User: The target is a RidA family protein from Paraburkholderia, and the binder is a 78-residue minibinder.

Target sequence: MEQSMRYSALGSLTSPKTKQRDNNPTIRPKLRWLMMSGNAHLLSSKRISTSIEEQSENVWRSTIDALEKAGMTVHDIVKVTQYLKLEEHIPLYSAIRDKYLEGAMPASTLLVVPHLDPSSRLVDVEIIAAKDDLEFSTKQ

Starting binder: MPLTLKEQVIEMLKELDKRKPSAPPDEPLRLRVPVENEDLDTIFEAIDAYWEYKKDNPGVNVVLIWLEDGYLWVELVN

A model of the two together, with the target as the first chain:
């Protein structure tokens, strides 16, 4: 159908005529920046999981959903800042995170902090993502 | 009188946050302000504004920021 497969790659194939432009602002990449805090899913639940596994899965699924709504993927993540309440949770949290990152290697900071909500939150994740979108425009 | 860019972004976030409960789910929640420079310093000032605003407004979880045609755009993503 449609151009087979990877329209973003095929989009660059339509560029022979545009490769001659210099400093043309209408065809330069548009860099969009996404900032995310991962606590929204926790606010809506009265039964907060006591499991680092479930909390880590929920945080990363929420992250993926937000990226997709913004037209991004995990490969667009530039920086991840991660807060864990317990040091012993680092290995399992990290394995779950790495599963969702699918080989992406953003800049990563992980801190163990004494003051997350101890009865309900074991992990918090903040991200910054950025994407060059040649076709994004608000047409103003 | 003149708000700094950071203050302007915070005001945009307040307004977008106010609109969010009534917004149709398929319509983007976005605002823009003119800027004199389309550079990374402008983006980072807007990012600083987001983190400052979020400290007191935990319901603003996902924000998209970009520069286009002399404007800084801010959008809430749900």
């Amino acid at each position: 159908m449609e151009q087979s497969m990877r329209y973003s790659a095929l989009g660059s194939l339509t560029s022979p005529k545009t490769k001659q432009r210099d400093n043309n602002p209408t065809i330069r990449p548009k860099l969009r920046w996404l900032m995310m805090s991962g606590n929204a899913h926790l606010l809506s639940s009265k039964r907060i999981s006591t499991s680092i596994e479930e909390q880590s899965e929920n945080v990363w699924r929420s992250t993926i959903d937000a990226l997709e709504k913004a037209g991004m993927t995990v490969h667009d993540i530039v920086k991840v800042t991660q807060y864990l309440k317990l040091e012993e949770h680092i290995p399992l949290y990290s394995a779950i995170r790495d599963k969702y990152l699918e080989g992406a290697m953003p800049a990563s900071t992980l801190l163990v902090v004494p003051h997350l909500d101890p009865s309900s939150r074991l992990v918090d994740v903040e991200i910054i993502a950025a994407k060059d979108d040649l076709e994004f425009s608000t047409k103003q | 009188m003149p708000l700094t860019l950071k203050e302007q972004v915070i005001e945009m976030l307040k307004e977008l946050d106010k609109r969010k409960p009534s917004a149709p789910p398929d319509e983007p929640l976005r605002l823009r302000v003119p800027v004199e420079n389309e550079d990374l310093d402008t983006i980072f000032e807007a990012i600083d504004a987001y983190w400052e605003y979020k400290k007191d407004n935990p319901g603003v979880n996902v924000v998209l920021i970009w520069l286009e045609d002399g404007y800084l755009w801010v959008e809430l993503v749900n």

What is the site like?

Advisor: It centers on a target strand running from Lys30 to Met36, with a hydrophobic stretch at Trp33, Leu34 and Met35. The binder's second strand pairs with it through backbone hydrogen bonds, while the binder's second helix covers target Trp33 and Met35. All structures and outcomes here are computed predictions, not experimental measurements.

User: The first step is Asn61→Arg + Leu64→Glu + Trp66→Tyr. Binder loop residue Asn61 shares a backbone hydrogen bond with target Ser37 and touches Ala40. On the binder's second strand, Leu64 and Trp66 meet target Leu34 and Arg32, respectively. Is the interaction likely to be reinforced?

Advisor: No, it is likely undermined severely. No reliable bound arrangement emerges, and this step alone cannot separate the three substitutions. The starting design stays.

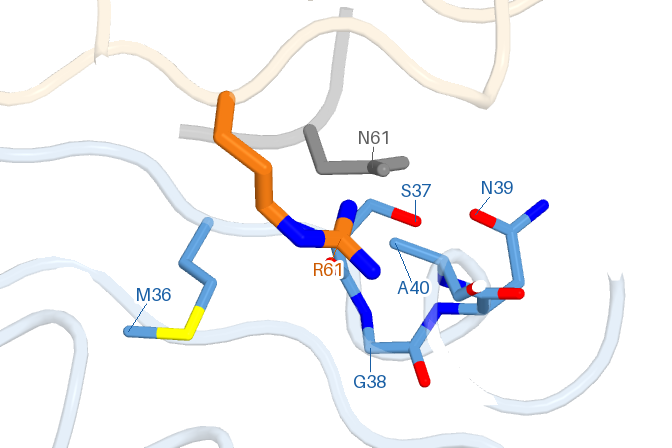
Asn61→Arg is overlaid on the earlier pose near target Ser37, Asn39 and Ala40, with the old side chain gray, the new one orange and target residues blue. Here and below, any dashes link polar atoms that lie close in one sampled model; the discussion ignores those that don't recur across predictions.

User: How does predicted affinity change with Leu64→Glu alone, at the contact with target Leu34?

Advisor: It falls sharply, again without a dependable pose, so the substitution is dropped. Burying a carboxylate against a hydrophobic side chain is probably costly. This could account for the previous result, though it does not clear the other two substitutions.

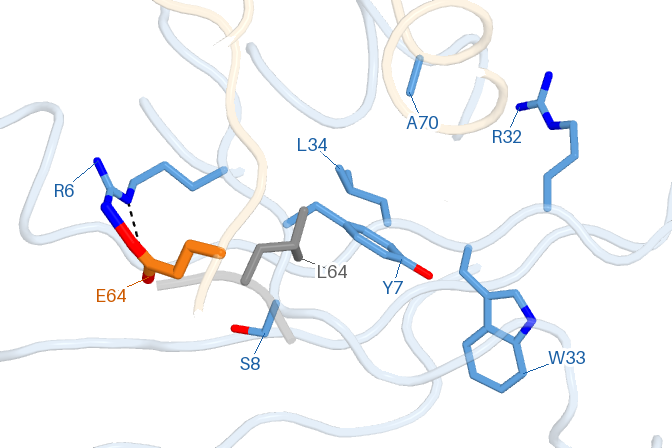
Leu64→Glu is shown with target Arg32, Leu34 and Ala70.

User: Is Leu64→Ile, at that same Leu34 contact, likely to hurt the interaction?

Advisor: No, the predicted interaction stays about the same. The binder shifts, and Ile64 touches target Arg32, Leu34 and Ala70. The position seems to need hydrophobic character more than one exact shape. Leu64 is retained.

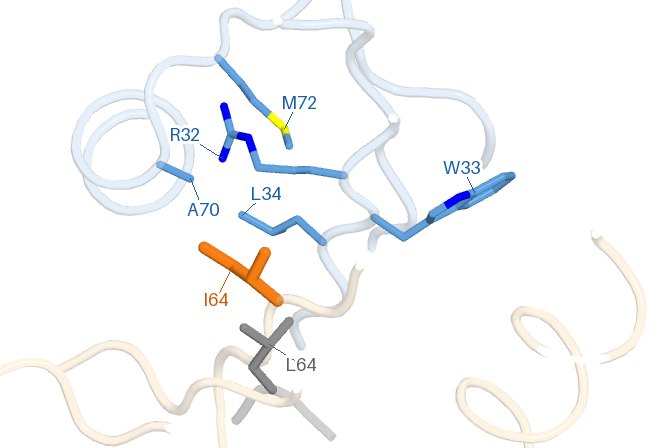
Leu64→Ile is shown with target Arg32, Leu34 and Ala70.

User: Tyr50, on the binder's second helix, rests against target Met35. Is the Tyr50→Phe variant a tighter or a looser binder than the best design so far?

Advisor: Tighter, by prediction, and Phe50 is carried forward. The ring still meets Met35 in an adjusted pose. Binder Leu40 gains contact with target Thr14, and binder Trp51 with target Ser37, while binder Phe44 leaves target Trp33 and binder Glu68 loses its salt bridge to target Lys30. A ring without the polar hydroxyl may suit the methionine surface better.

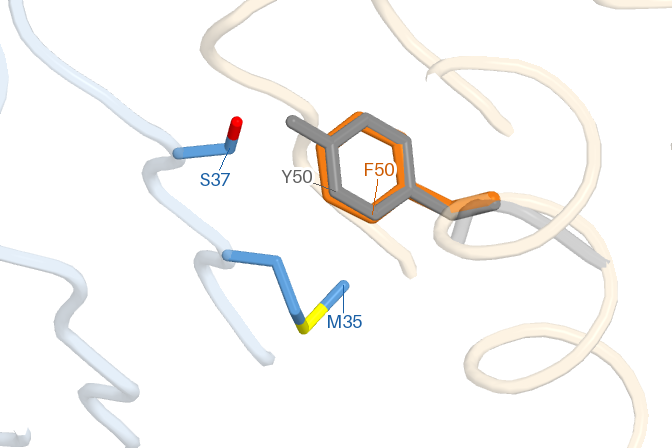
Tyr50→Phe appears beside target Met35 and Ser37, with the old binder overlaid on the new pose.

User: Ile47, on the same helix, also touches target Met35. Is Ile47→Leu likely to reinforce the interaction?

Advisor: No, it is predicted to undermine it, so Ile47 stays. Leucine still reaches Met35, but the binder moves: its Trp66 and Glu68 engage target Lys30, and its Leu40 loses target Thr14. Isoleucine's branching may fit better, though the contacts offer no clear explanation.

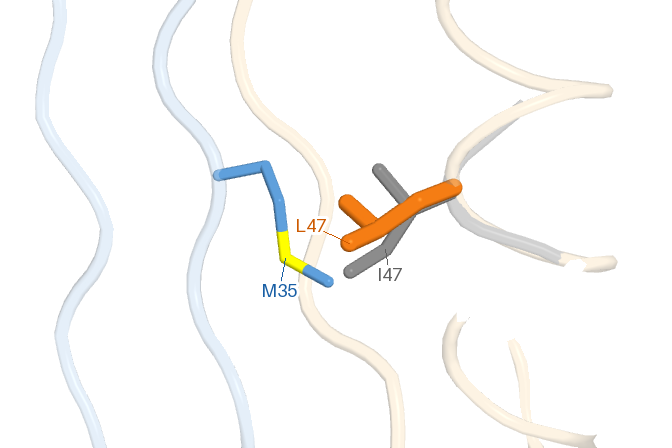
Ile47→Leu appears beside target Met35, with the old binder overlaid on the new pose.

User: Leu40, early in that helix, lies against target Thr14 and Trp33. What does Leu40→Gln do to predicted affinity?

Advisor: It holds roughly steady. Gln40 gives up both contacts and only grazes target Arg28, which suggests that the leucine's packing contributes little. The design keeps Leu40.

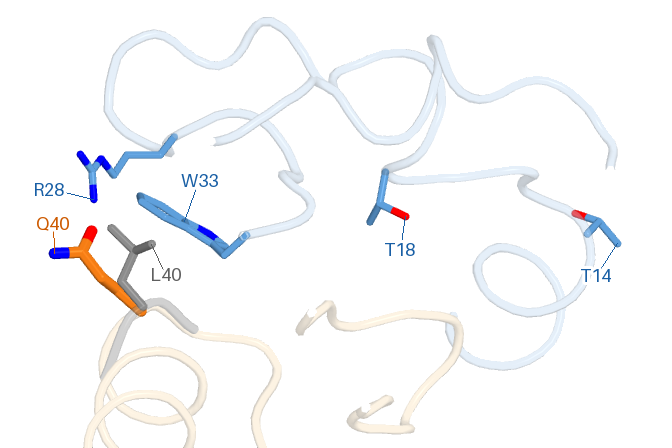
Leu40→Gln is shown with target Thr14, Arg28 and Trp33.

User: Lys54, farther along the helix, contacts target Ser37. Is Lys54→Ser likely to hurt?

Advisor: No, it is expected to help, and Ser54 joins the best design so far. Its backbone hydrogen-bonds to target Asn39. Binder Pro58 also reaches Asn39, and binder Trp51 gains target Met36. Removing a long, charged side chain may let this end of the helix settle closer.

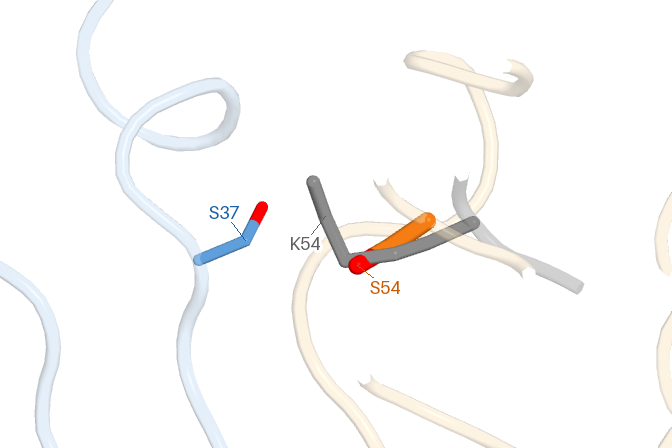
Lys54→Ser is shown with target Ser37.

User: Glu68, on the binder's second strand, now hydrogen-bonds to target Ser137 and Thr138. Is the interaction likely to be reinforced by Glu68→Leu?

Advisor: No, it is predicted to be badly undermined, and Glu68 stays. The variant cannot be placed on the target with confidence. Leucine's side chain makes no hydrogen bonds, so it probably suits these polar neighbors poorly.

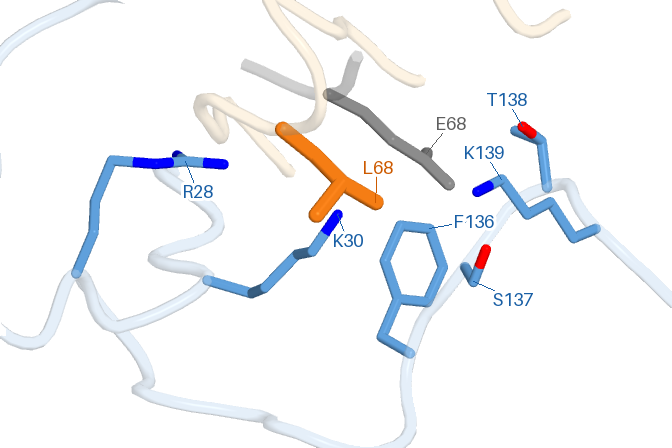
Glu68→Leu is overlaid on the earlier pose near target Lys30, Ser137 and Thr138.

User: Binder loop residue Glu38 touches target Pro16 and forms a salt bridge with Arg28. Binder Phe50 meets target Met35 and Ser37, and Glu68 has the hydrogen bonds just described. Describe the change in predicted affinity from Glu38→Gln + Phe50→Arg + Glu68→Lys.

Advisor: It falls steeply, with no trustworthy pose, and the set is discarded. Removing acids and adding positive charge near target Arg28 and Lys30 could be unfavorable, as could losing the ring on Met35, but the effects cannot be separated.

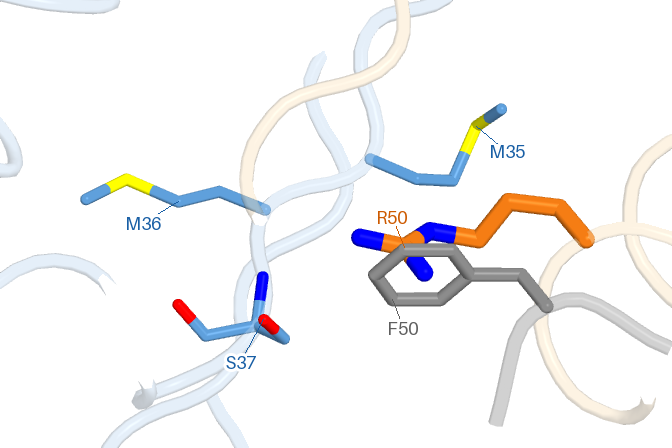
Phe50→Arg is shown with target Met35, Met36 and Ser37.

User: Binder Trp66, on the pairing strand, currently lies against target Arg32, Phe136 and Thr138. Is Trp66→Met likely to hurt the interaction?

Advisor: Yes, the predicted damage is large, so Trp66 stays. No convincing complex forms in the prediction. A slender, flexible methionine probably cannot replace the broad face that tryptophan offers to arginine and phenylalanine.

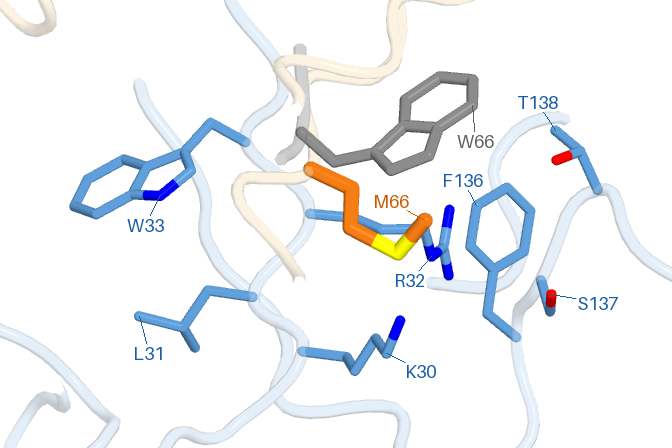
Trp66→Met is overlaid on the earlier pose near target Arg32, Phe136 and Thr138.

User: Binder Met1 has no lasting target contact. Binder Ile65 pairs its backbone with target Trp33 and touches Met35, and the binder's terminal Asn78 bonds through its backbone to target Lys69. Does Met1→Gly + Ile65→Val + Asn78→Gln give a tighter or a looser binder?

Advisor: A tighter one, as modelled, and all three are carried forward. Gly1 still has no steady partner, and Gln78 keeps the Lys69 bond. Val65 keeps the strand pairing and rests on both Trp33 and Met35, while the pose shifts and binder Trp51 leaves Met35. The smaller valine may seat the strand better, but no single substitution can take the credit.

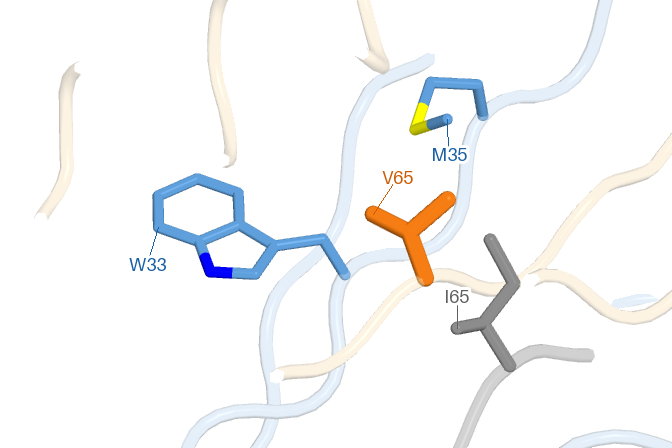
Ile65→Val is shown with target Trp33 and Met35.

User: Trp51, on the binder's second helix, now touches target Met36, Ser37, Glu126 and Ile128. Is Trp51→Phe likely to reinforce the interaction?

Advisor: No, the prediction leaves it much as it is, and Trp51 remains. In a shifted pose, Phe51 meets target Met35, Glu126 and Ile128, and binder Ile47 also reaches Ile128. Either aromatic side chain seems able to cover this patch.

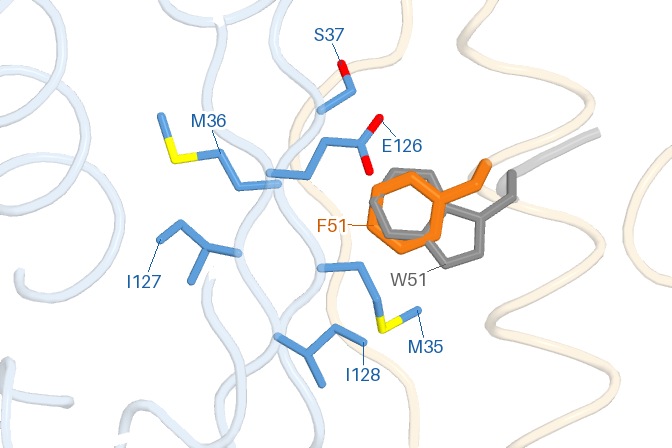
Trp51→Phe is shown with target Met35, Glu126 and Ile128.

User: Next is Phe50→Tyr + Trp51→Phe + Asn61→Arg. Binder Phe50 spans target Met35 to Ser37, Trp51 sits as before, and binder Asn61 pairs with the backbone of target Ser37 while touching Asn39 and Ala40. How does predicted affinity respond?

Advisor: It falls a long way, and none of these is kept. The binder moves, leaving Tyr50 without a steady contact, Phe51 on target Met35, Ser37 and Glu126, and Arg61 on target Leu43. Binder Ser54 and Pro58 both lose target Asn39. Since Trp51→Phe alone is about neutral, suspicion falls on the restored tyrosine, the arginine or the combination.

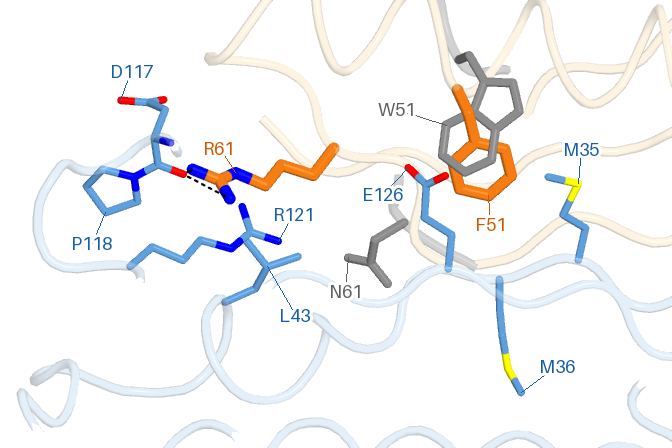
Trp51→Phe and Asn61→Arg are shown with target Met35, Leu43 and Glu126.

User: Trp73, on the binder's third strand, makes no consistent contact with the target. Is Trp73→Gln likely to hurt?

Advisor: Yes, it is expected to hurt greatly, and Trp73 stays. The binder's placement becomes uncertain. Interface contacts do not explain this, but the large ring may support the binder's own fold.

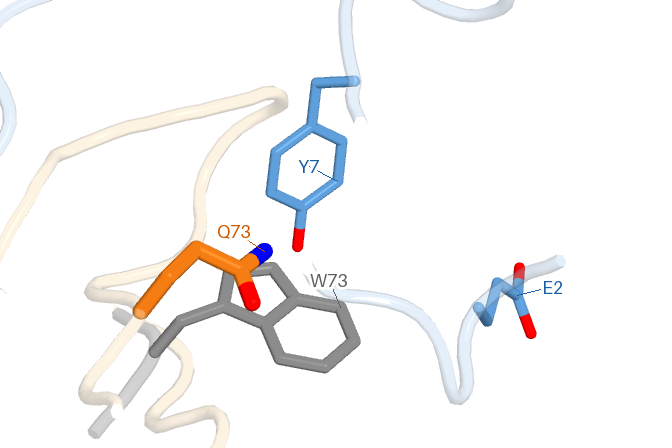
Trp73→Gln is overlaid on the earlier pose near target Glu2 and Tyr7.

User: Binder Val63 pairs its backbone with target Met35 and also lies against that residue. Is the Val63→Ile variant tighter or looser than the best design so far?

Advisor: Neither; predicted affinity is about equal, so Val63 is retained. Ile63 preserves both interactions as the pose adjusts. There appears to be room for the extra carbon, but no benefit from it.

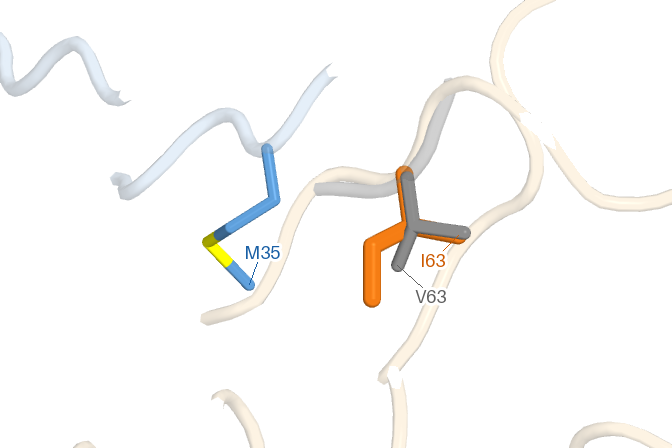
Val63→Ile appears beside target Met35, with the old binder overlaid on the new pose.

User: Pro58, in the binder loop leading to the pairing strand, touches target Asn39. Is Pro58→Thr likely to reinforce the interaction?

Advisor: No, it is predicted to undermine it heavily, so Pro58 stays. Thr58 has no stable contact, and the helix repositions. Binder Leu40 and Ile43 leave target Trp33 as binder Phe44 arrives there, Leu40 meets target Pro16, and binder Trp51 replaces Phe50 on target Met35. Proline's rigidity may hold the helix and strand in alignment.

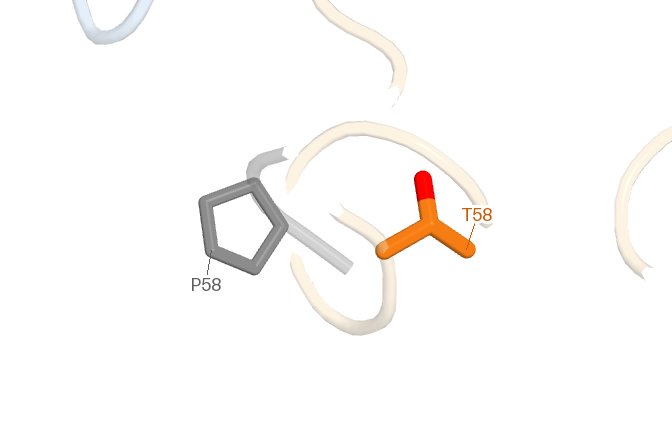
Pro58→Thr appears with the old binder overlaid on the new pose and no target residue near enough to draw.

User: Arg30, on the binder's first strand, has no persistent target partner. Describe the change in predicted affinity from Arg30→Met.

Advisor: It drops sharply, with no well-defined complex, and Arg30 is kept. The contacts give no reason, though a role within the binder is possible.

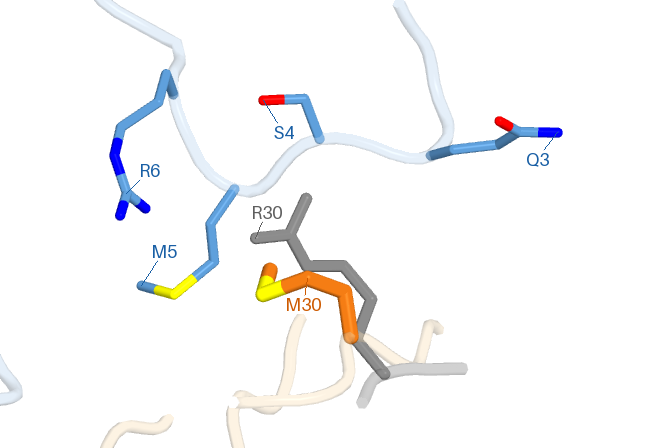
Arg30→Met is overlaid on the earlier pose near target Gln3, Ser4, Met5 and Arg6.

User: Gly70, in the binder loop after the pairing strand, also lacks a regular target contact. Is Gly70→Tyr likely to hurt the interaction?

Advisor: Yes, the predicted loss is large, and Gly70 stays. No reliable pose is available to explain it. The turn may need backbone angles that favor glycine, or it may lack room for a ring.

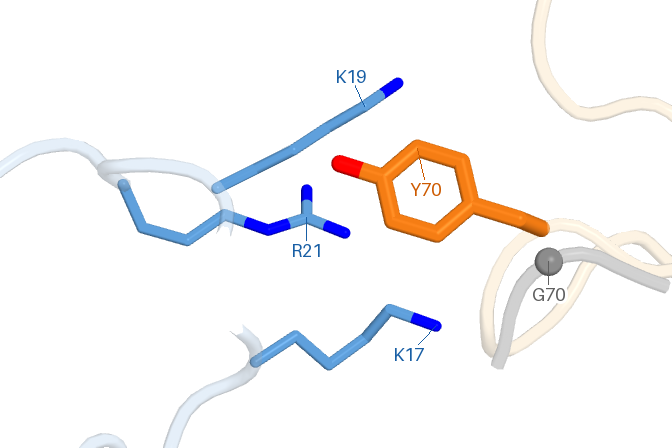
Gly70→Tyr is overlaid on the earlier pose near target Lys17, Lys19 and Arg21.

User: Which design is best overall?

Advisor: The one carrying Met1→Gly + Tyr50→Phe + Lys54→Ser + Ile65→Val + Asn78→Gln. It fares far better than the start in the predictions, and its interface is modelled with confidence.

Final binder: GPLTLKEQVIEMLKELDKRKPSAPPDEPLRLRVPVENEDLDTIFEAIDAFWEYSKDNPGVNVVLVWLEDGYLWVELVQ

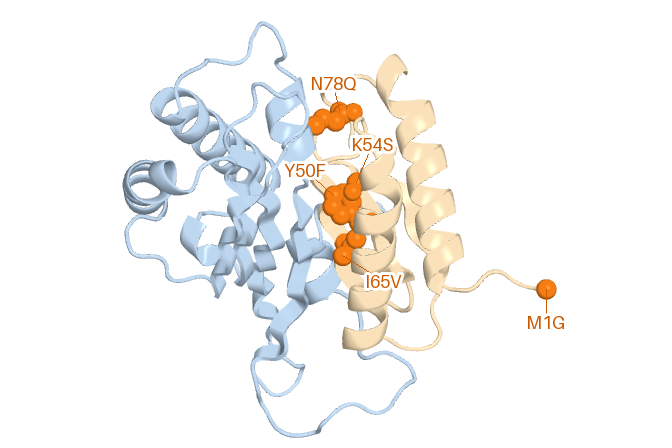
The whole final complex shows the target in pale blue and the binder in pale orange, with side chains that differ from the start as orange spheres.

User: What does this target want from a binder?

Advisor: The predictions favor backbone pairing from binder positions 61, 63 and 65 to target Ser37, Met35 and Trp33. Along that binder strand, they favor aliphatic side chains: valine or isoleucine at 63, leucine or isoleucine at 64, and possibly valine at 65, whose benefit appears only in combination. Beyond these, they prefer tryptophan at 66 against target Arg32, and glutamate at 68 near target Lys30 and its polar neighbors.

On the binder's helix, they favor a hydrophobic face over target Met35 and its surroundings, with isoleucine at 47, phenylalanine at 50 and either tryptophan or phenylalanine at 51. Position 40 tolerates glutamine. Near target Asn39, they prefer a small serine at 54 and proline at 58.

They disfavor a negative charge at binder position 64, methionine at 66 and leucine at 68, as well as the combinations that put arginine at 50 or 61. They also favor preserving binder Arg30, Gly70 and Trp73, even though these make no steady contact with the target.